Student: The target is a DUF3795 domain-containing protein from Bacillota.

Target sequence: MKKNDLLRLIAPCGLLCYTCDAMKDGVINKAAKRLLYVLGSYDSFLESSPEARPISEKYSSFKEVLEYLANVKCNGCREDRCLKTNCFVPECTQNHNILFCYECKDFPCDRTGFSDDLKEKWIRKNKKIEEIGIEKFFEEEKDLPHYSS

Starting binder: QEHRELIIAMLQRQIARLREEIAENEQQGDDGGGDAAKYRQKRRRRLQRRLRRVQRQLRRVQAQ

A model of the two together, with the target as the first chain:
């Protein structure tokens, strides 16, 4: 994958757009679309199967979440304004003509408004990108959970 | 060099995406909704301001 393609999948804060639940054609979105397609009329099957009643009770709620994940539209933080948060990092890095926050002289700054947990992740991801580059960073991070504690 | 070329490519993708959003906004039909037309016009102005900003930034980076 070319570096320019990776920059669409890696946000300036160092988080992966590729694994974000809002990313169109990201790993979550693709998995949800595939599952929804393969399941087809699974709700009808569950309703007709007495042994499946416990799962049938929960399936409509699960399907609603699955449909939400299958219909997201974000093209990445470098191209779209994030509707879920009012994050200023993409605009800030662009105004400074840099690709990642670690390139800023003030990094790590206190201007992001990040929670302590997110700030620690932001610093760690940016330092890792600086140390190993975006290609190796993406290979190591692409299969990790996006939402970790 | 390569870093600068990556920034240029990123800005060019943003411009292309903004032009698509403007075109999509222009193609929506407003067959009688005055409030829908006002919303669509407000969105158009917002997208156009962002487009002009990114275009200026691209020119500044290219001039370096």
């Amino acid at each position: 994958m070319k570096k320019n393609d990776l920059l669409r999948l890696i946000a300036p804060c160092g988080l992966l757009c590729y694994t974000c639940d809002a990313m169109k054609d990201g790993v979550i979105n693709k998995a949800a679309k595939r599952l929804l397609y393969v399941l087809g009329s699974y709700d009808s099957f569950l309703e007709s199967s007495p042994e499946a009643r416990p799962i049938s009770e929960k399936y409509s709620s699960f399907k609603e979440v699955l449909e939400y994940l299958a219909n997201v539209k974000c093209n990445g933080c470098r191209e779209d304004r994030c509707l879920k948060t009012n994050c200023f990092v993409p605009e800030c890095t662009q105004n400074h003509n840099i690709l990642f926050c670690y390139e800023c002289k003030d990094f790590p700054c206190d201007r992001t408004g990040f929670s302590d947990d997110l700030k620690e992740k932001w610093i760690r991801k940016n330092k890792k990108i600086e140390e190993i580059g975006i290609e190796k960073f993406f290979e190591e991070e692409k299969d990790l959970p996006h939402y970790s504690s | 060099q390569e870093h600068r070329e990556l920034i240029i490519a990123m800005l060019q993708r943003q411009i292309a995406r903004l032009r698509e959003e403007i075109a999509e906004n222009e193609q929506q039909g407003d067959d009688g909704g005055g409030d829908a037309a006002k919303y669509r016009q407000k969105r158009r102005r917002r997208l156009q301001r962002r487009l002009r900003r990114v275009q200026r930034q691209l020119r500044r980076v290219q001039a370096q």

All the structures and binding effects we discuss come from computer prediction, not from experiments.

Does L6I/I7T improve binding? In the binder's first helix, Leu6 rests against the target's Lys3, Asn4, Leu7 and Leu99, and Ile7 against its Asn97 and Leu99.

Tutor: No, the prediction is a large regression, with no reliable placement on the target. Isoleucine branches closer to the backbone than leucine, and threonine is small and polar, so either may spoil the fit around the target's Leu99.

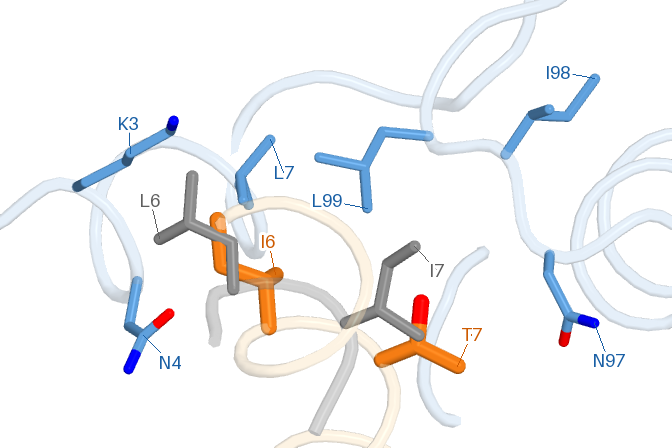
L6I/I7T near target Lys3, Leu7, Asn97 and Leu99, with old side chains gray, new ones orange and target residues blue. These views use one predicted model apiece and draw its polar contacts as dashes; the discussion ignores those that don't recur across predictions.

Student: Would H3K/R17H/Q57N be a stronger or weaker candidate? His3 touches the target's Leu99 and hydrogen-bonds to Glu103, while Arg17 grazes its Asn75 and Asp80. Gln57, in the second helix, hydrogen-bonds to target Gln94 and Asn97.

Tutor: Weaker, the prediction suggests. The binding mode becomes uncertain, so no single mutation can be blamed.

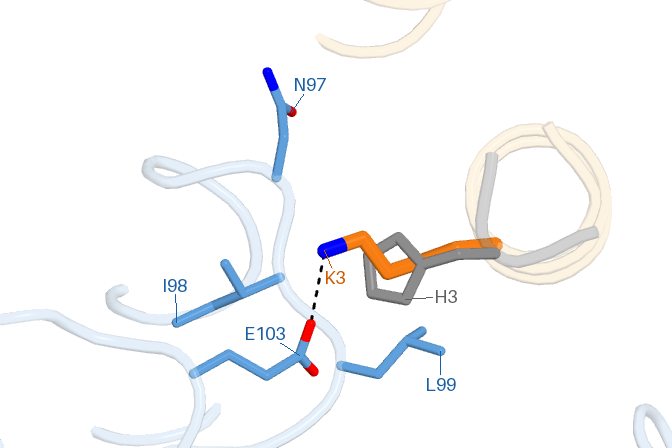
H3K near target Leu99 and Glu103.

Student: What would you anticipate from L6A/R13I/R17S? Besides Leu6 and Arg17, it replaces first-helix Arg13, which bonds to the target's Asn4 and Glu79.

Tutor: A steep predicted decline, again without a dependable complex. Shrinking Leu6 and removing both positive charges could cost hydrophobic contact and attraction to the target's acidic loop.

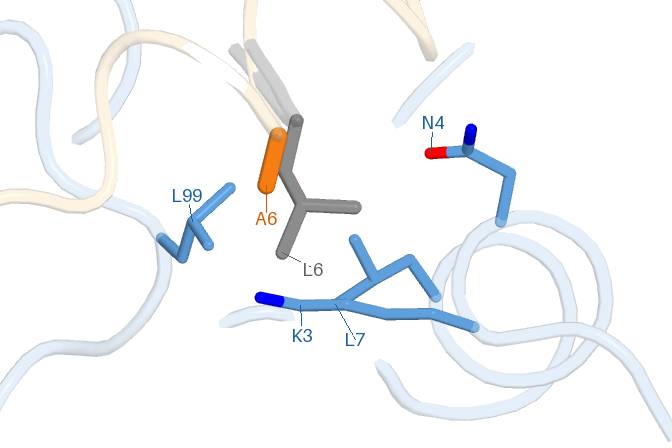
L6A near target Lys3, Asn4, Leu7 and Leu99.

Student: Would R17H/R53N disrupt binding? Arg17 makes only glancing contact, and Arg53, in the second helix, forms a salt bridge with the target's Glu91.

Tutor: No, modelled binding looks undisturbed. His17 lies against target Asn75 and Glu79 and hydrogen-bonds to Asp80, while Asn53 finds no lasting partner. Either the changes offset each other or the bridge matters little.

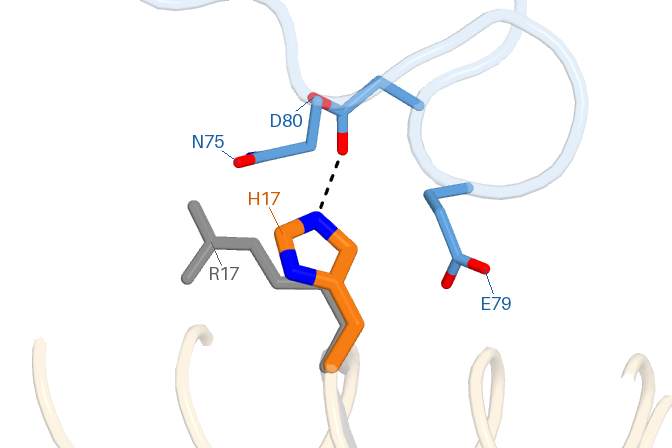
R17H near target Asn75, Glu79 and Asp80.

Student: What happens with Q14I/R53N/Q57N? First-helix Gln14 hydrogen-bonds to the target's Gln94 and Arg78 backbone, while Arg53 and Gln57 hold its Glu91, Gln94 and Asn97.

Tutor: Predicted binding improves, making this the baseline. Ile14 nestles against target Arg78, Glu79 and Gln94. Both asparagines hydrogen-bond to target Asn95, and Asn57 keeps a bond to the Gln94 backbone. Binder Met10 also reaches target Leu99, and Arg17 pairs with target Asp80. Isoleucine may suit the carbon stems of those long polar side chains, though the credit belongs to the trio.

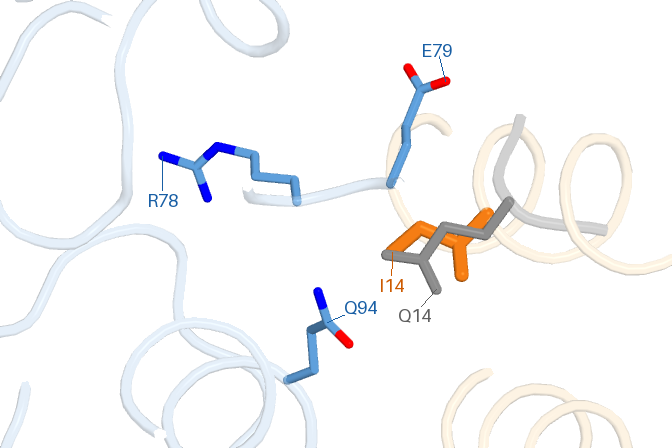
Q14I near target Arg78, Glu79 and Gln94.

Student: Does I7L/R13D/N53D gain or lose affinity? Ile7 now touches target Leu99, Arg13 bonds to the target's Asn4 backbone, and Asn53 to its Asn95.

Tutor: It loses affinity in the prediction. Leu7 touches target Asn97 and Leu99, and Asp13 bonds to Asn4, but Asp53 has no partner. The binder's Asn57 and Arg17 also lose their bonds to Asn95 and Asp80. The added negative charges may be unwelcome near the target's Glu79 and Glu91.

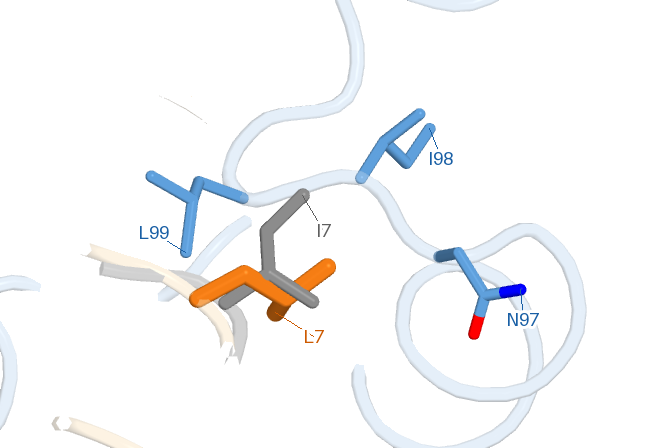
I7L near target Asn97, Ile98 and Leu99.

Student: Is E21K an improvement? Glu21, in the first helix, sits near the target's Asp80, which is also negative.

Tutor: Yes, a predicted improvement, and the new baseline. Lys21 forms a salt bridge with Asp80, and binder Arg17 settles against target Glu79. Replacing repulsion with attraction is the likely reason.

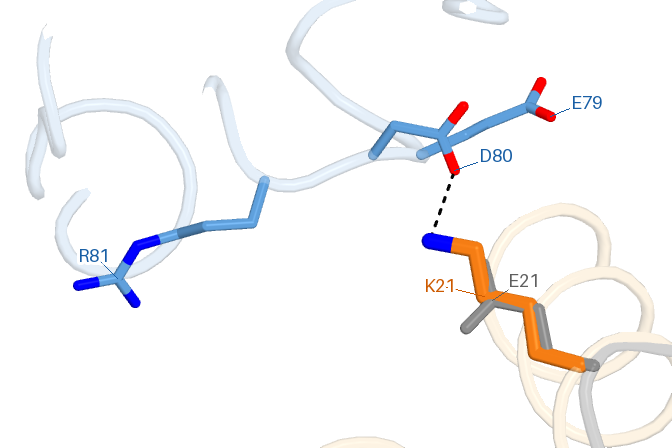
E21K near target Glu79, Asp80 and Arg81.

Student: Is I7L/R17H/N53Y stronger or weaker? Ile7 contacts the target's Asn97 and Leu99, Arg17 bridges to its Asp80, and Asn53 has no stable partner in this model.

Tutor: Weaker, as modelled. Leu7 keeps the same neighbours, His17 hydrogen-bonds to target Asp80, and Tyr53 to Asn95. However, binder Ile14 and Arg50 both lose the target's Gln94. The bulky tyrosine might shift the helices, but it isn't tested alone.

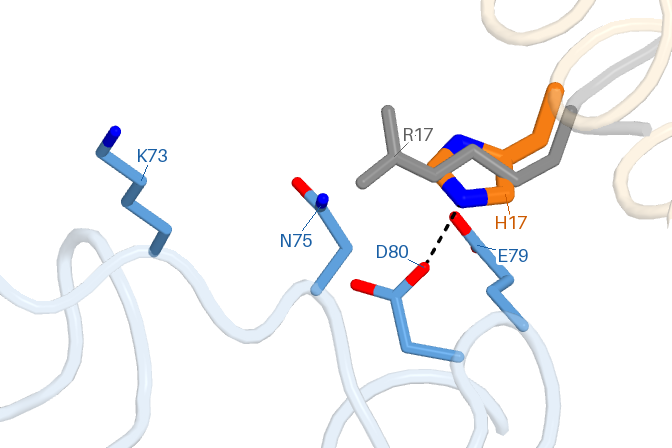
R17H near target Asn75, Glu79 and Asp80.

Student: What would you expect from I7L alone, where isoleucine meets target Asn97 and Leu99?

Tutor: Essentially no predicted change. Leucine touches the same pair, so either hydrophobic shape seems to fit.

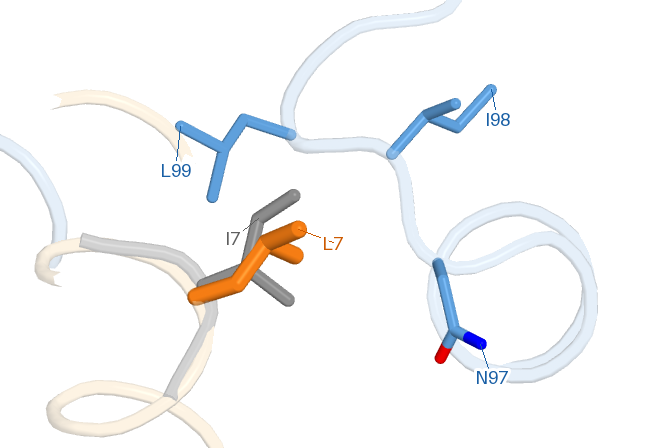
I7L near target Asn97, Ile98 and Leu99.

Student: Would L11Y disrupt binding? Leu11, in the first helix, only brushes the target's Asn97.

Tutor: No, computed binding is about the same. Tyr11 leans on target Gln94 and hydrogen-bonds to its backbone and to Asn97. Binder Ile14 loses contact with Gln94, which may cancel the benefit.

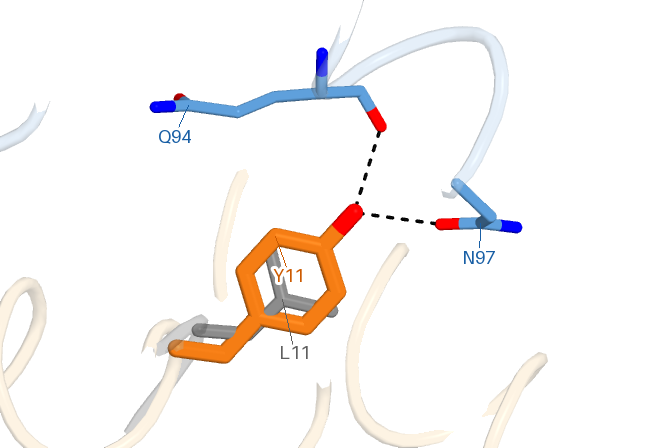
L11Y near target Gln94 and Asn97.

Student: What happens with Q1S/R46D? Neither Gln1, at the binder's tip, nor Arg46, in its second helix, has a persistent target contact.

Tutor: Binding is predicted to improve, and this becomes the baseline. Ser1 stays free, while Asp46 forms a salt bridge with target Arg81. That charge match is the likelier cause, although the two mutations aren't separated.

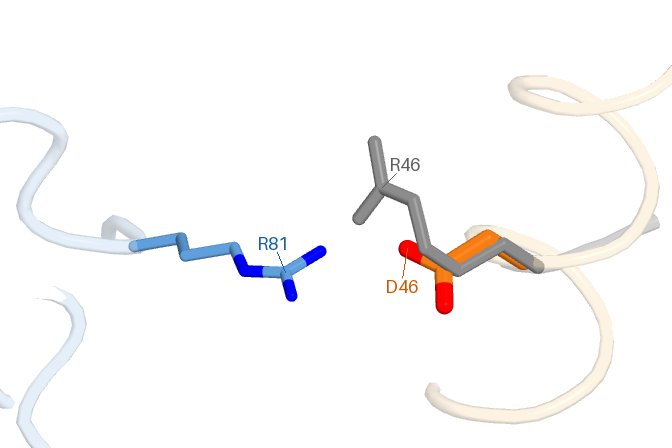
R46D near target Arg81.

Student: Does H3K/A9E/L11Y gain or lose affinity? His3 contacts the target's Leu99 and Glu103, while first-helix Ala9 and Leu11 skim its Asn4 and Asn97, respectively.

Tutor: Neither, by prediction. Lys3 pairs with target Glu103, Glu9 hydrogen-bonds to Asn4, and Tyr11 bonds as before. Binder positions 3 and 6 both let go of target Leu99, perhaps offsetting the polar gains.

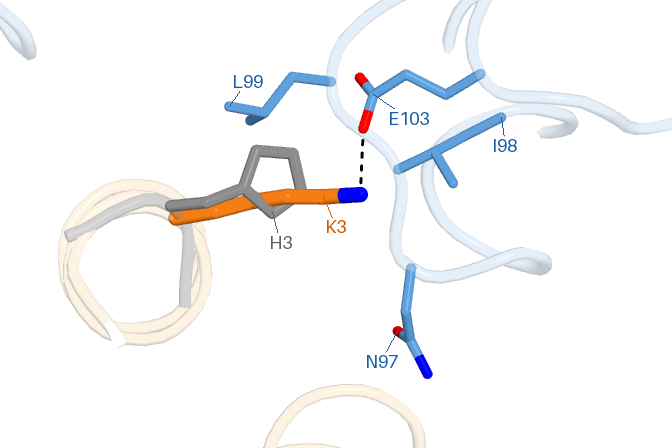
H3K near target Leu99 and Glu103.

Student: Does I7L/R17H improve binding? Ile7 touches the target's Leu99, and Arg17 lies along its Asn75 and Glu79, bridging to Asp80.

Tutor: No, predicted binding is neither better nor worse. Leu7 adds target Asn97, and His17 hydrogen-bonds to Glu79 and Asp80. Neither His17 nor binder Lys21 now forms a salt bridge with Asp80, so it looks like an even trade.

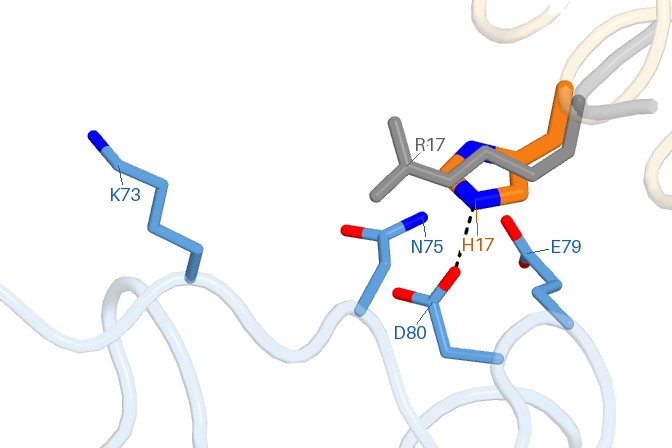
R17H near target Asn75, Glu79 and Asp80.

Student: Is H3K alone stronger or weaker? His3 rests on target Leu99 and hydrogen-bonds to Glu103.

Tutor: It seems equivalent in the model. Lys3 gains a salt bridge with Glu103 but leaves Leu99, and the two effects plausibly balance.

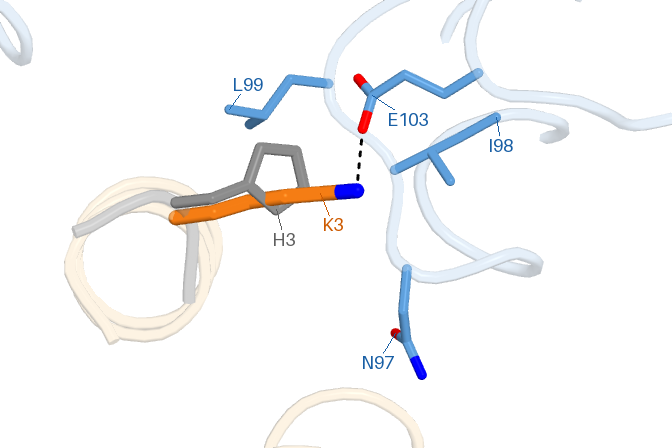
H3K near target Leu99 and Glu103.

Student: What do you anticipate for I7L/D30G/N53R? Ile7 meets target Leu99, Asp30 sits in a binder loop without target contact, and Asn53 bonds to target Asn95.

Tutor: Essentially no change is predicted. Leu7 adds target Asn97, Gly30 stays unengaged, and Arg53 swaps Asn95 for a salt bridge with Glu91. Position 53 apparently can use either partner.

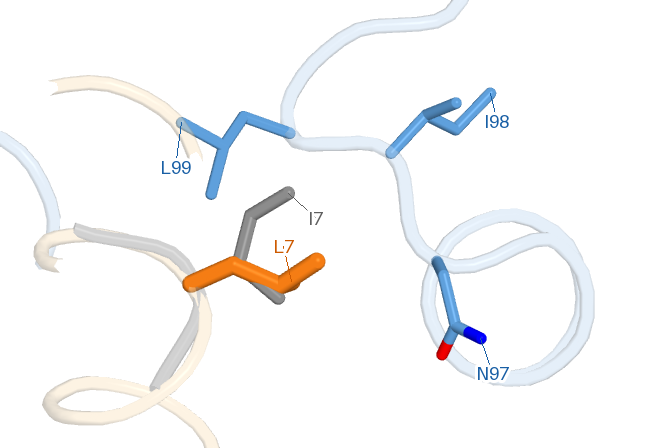
I7L near target Asn97, Ile98 and Leu99.

Student: Would I7L/L11Y/R17H disrupt binding? Ile7 touches the target's Leu99, Leu11 grazes its Asn97, and Arg17 bridges to its Asp80.

Tutor: No, it enhances predicted binding and becomes the baseline. Leu7 spans target Asn97, Ile98 and Leu99, Tyr11 bonds to the Gln94 backbone and Asn97, and His17 bonds to Asp80, though binder Lys21 loses its bridge. L11Y and I7L/R17H were each neutral earlier, so the three may work by seating the first helix together.

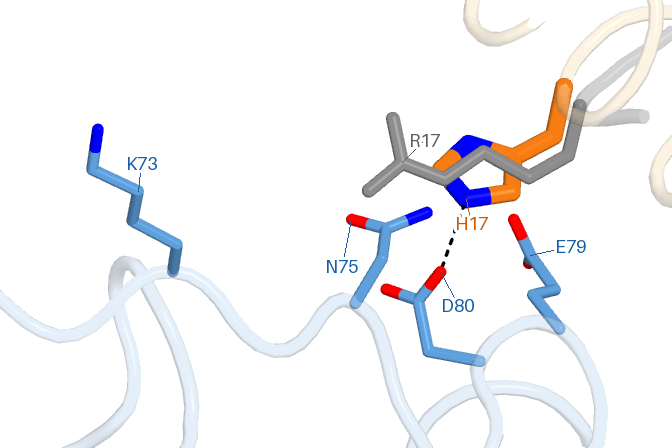
R17H near target Asn75, Glu79 and Asp80.

Student: Which design is best overall?

Tutor: That last mutant, predicted to bind far better than the start, with a confidently modelled interface. It carries Q1S/I7L/L11Y/Q14I/R17H/E21K/R46D/R53N/Q57N.

Final sequence: SEHRELLIAMYQRIIAHLREKIAENEQQGDDGGGDAAKYRQKRRRDLQRRLRNVQRNLRRVQAQ

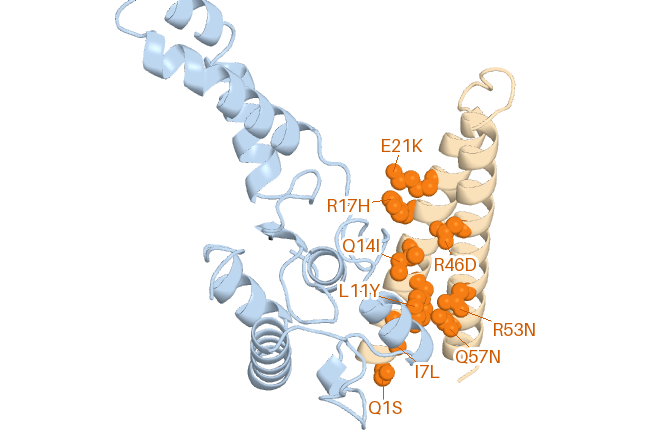
The final complex, with the target pale blue, the binder pale orange and side chains that differ from the start as orange spheres.

Student: What does this target want from a binder?

Tutor: The predictions favor hydrophobic side chains at binder positions 6, 7, 10 and 14, covering the target's Leu7, Leu99 and Arg78. Tyr11 and asparagines at 53 and 57 supply hydrogen bonds along the target's Gln94 to Asn97, though arginine also serves at 53. Histidine or lysine at 3 suits target Glu103.

They also favor matched charges: Arg13, histidine or arginine at 17, and Lys21 toward the target's Glu79 and Asp80, with Asp46 facing its Arg81.

Avoid a negative charge at 21. Be wary, too, of replacing Leu6 or Arg13, or of putting threonine at 7 or aspartate or tyrosine at 53, although those changes fared poorly only in combinations.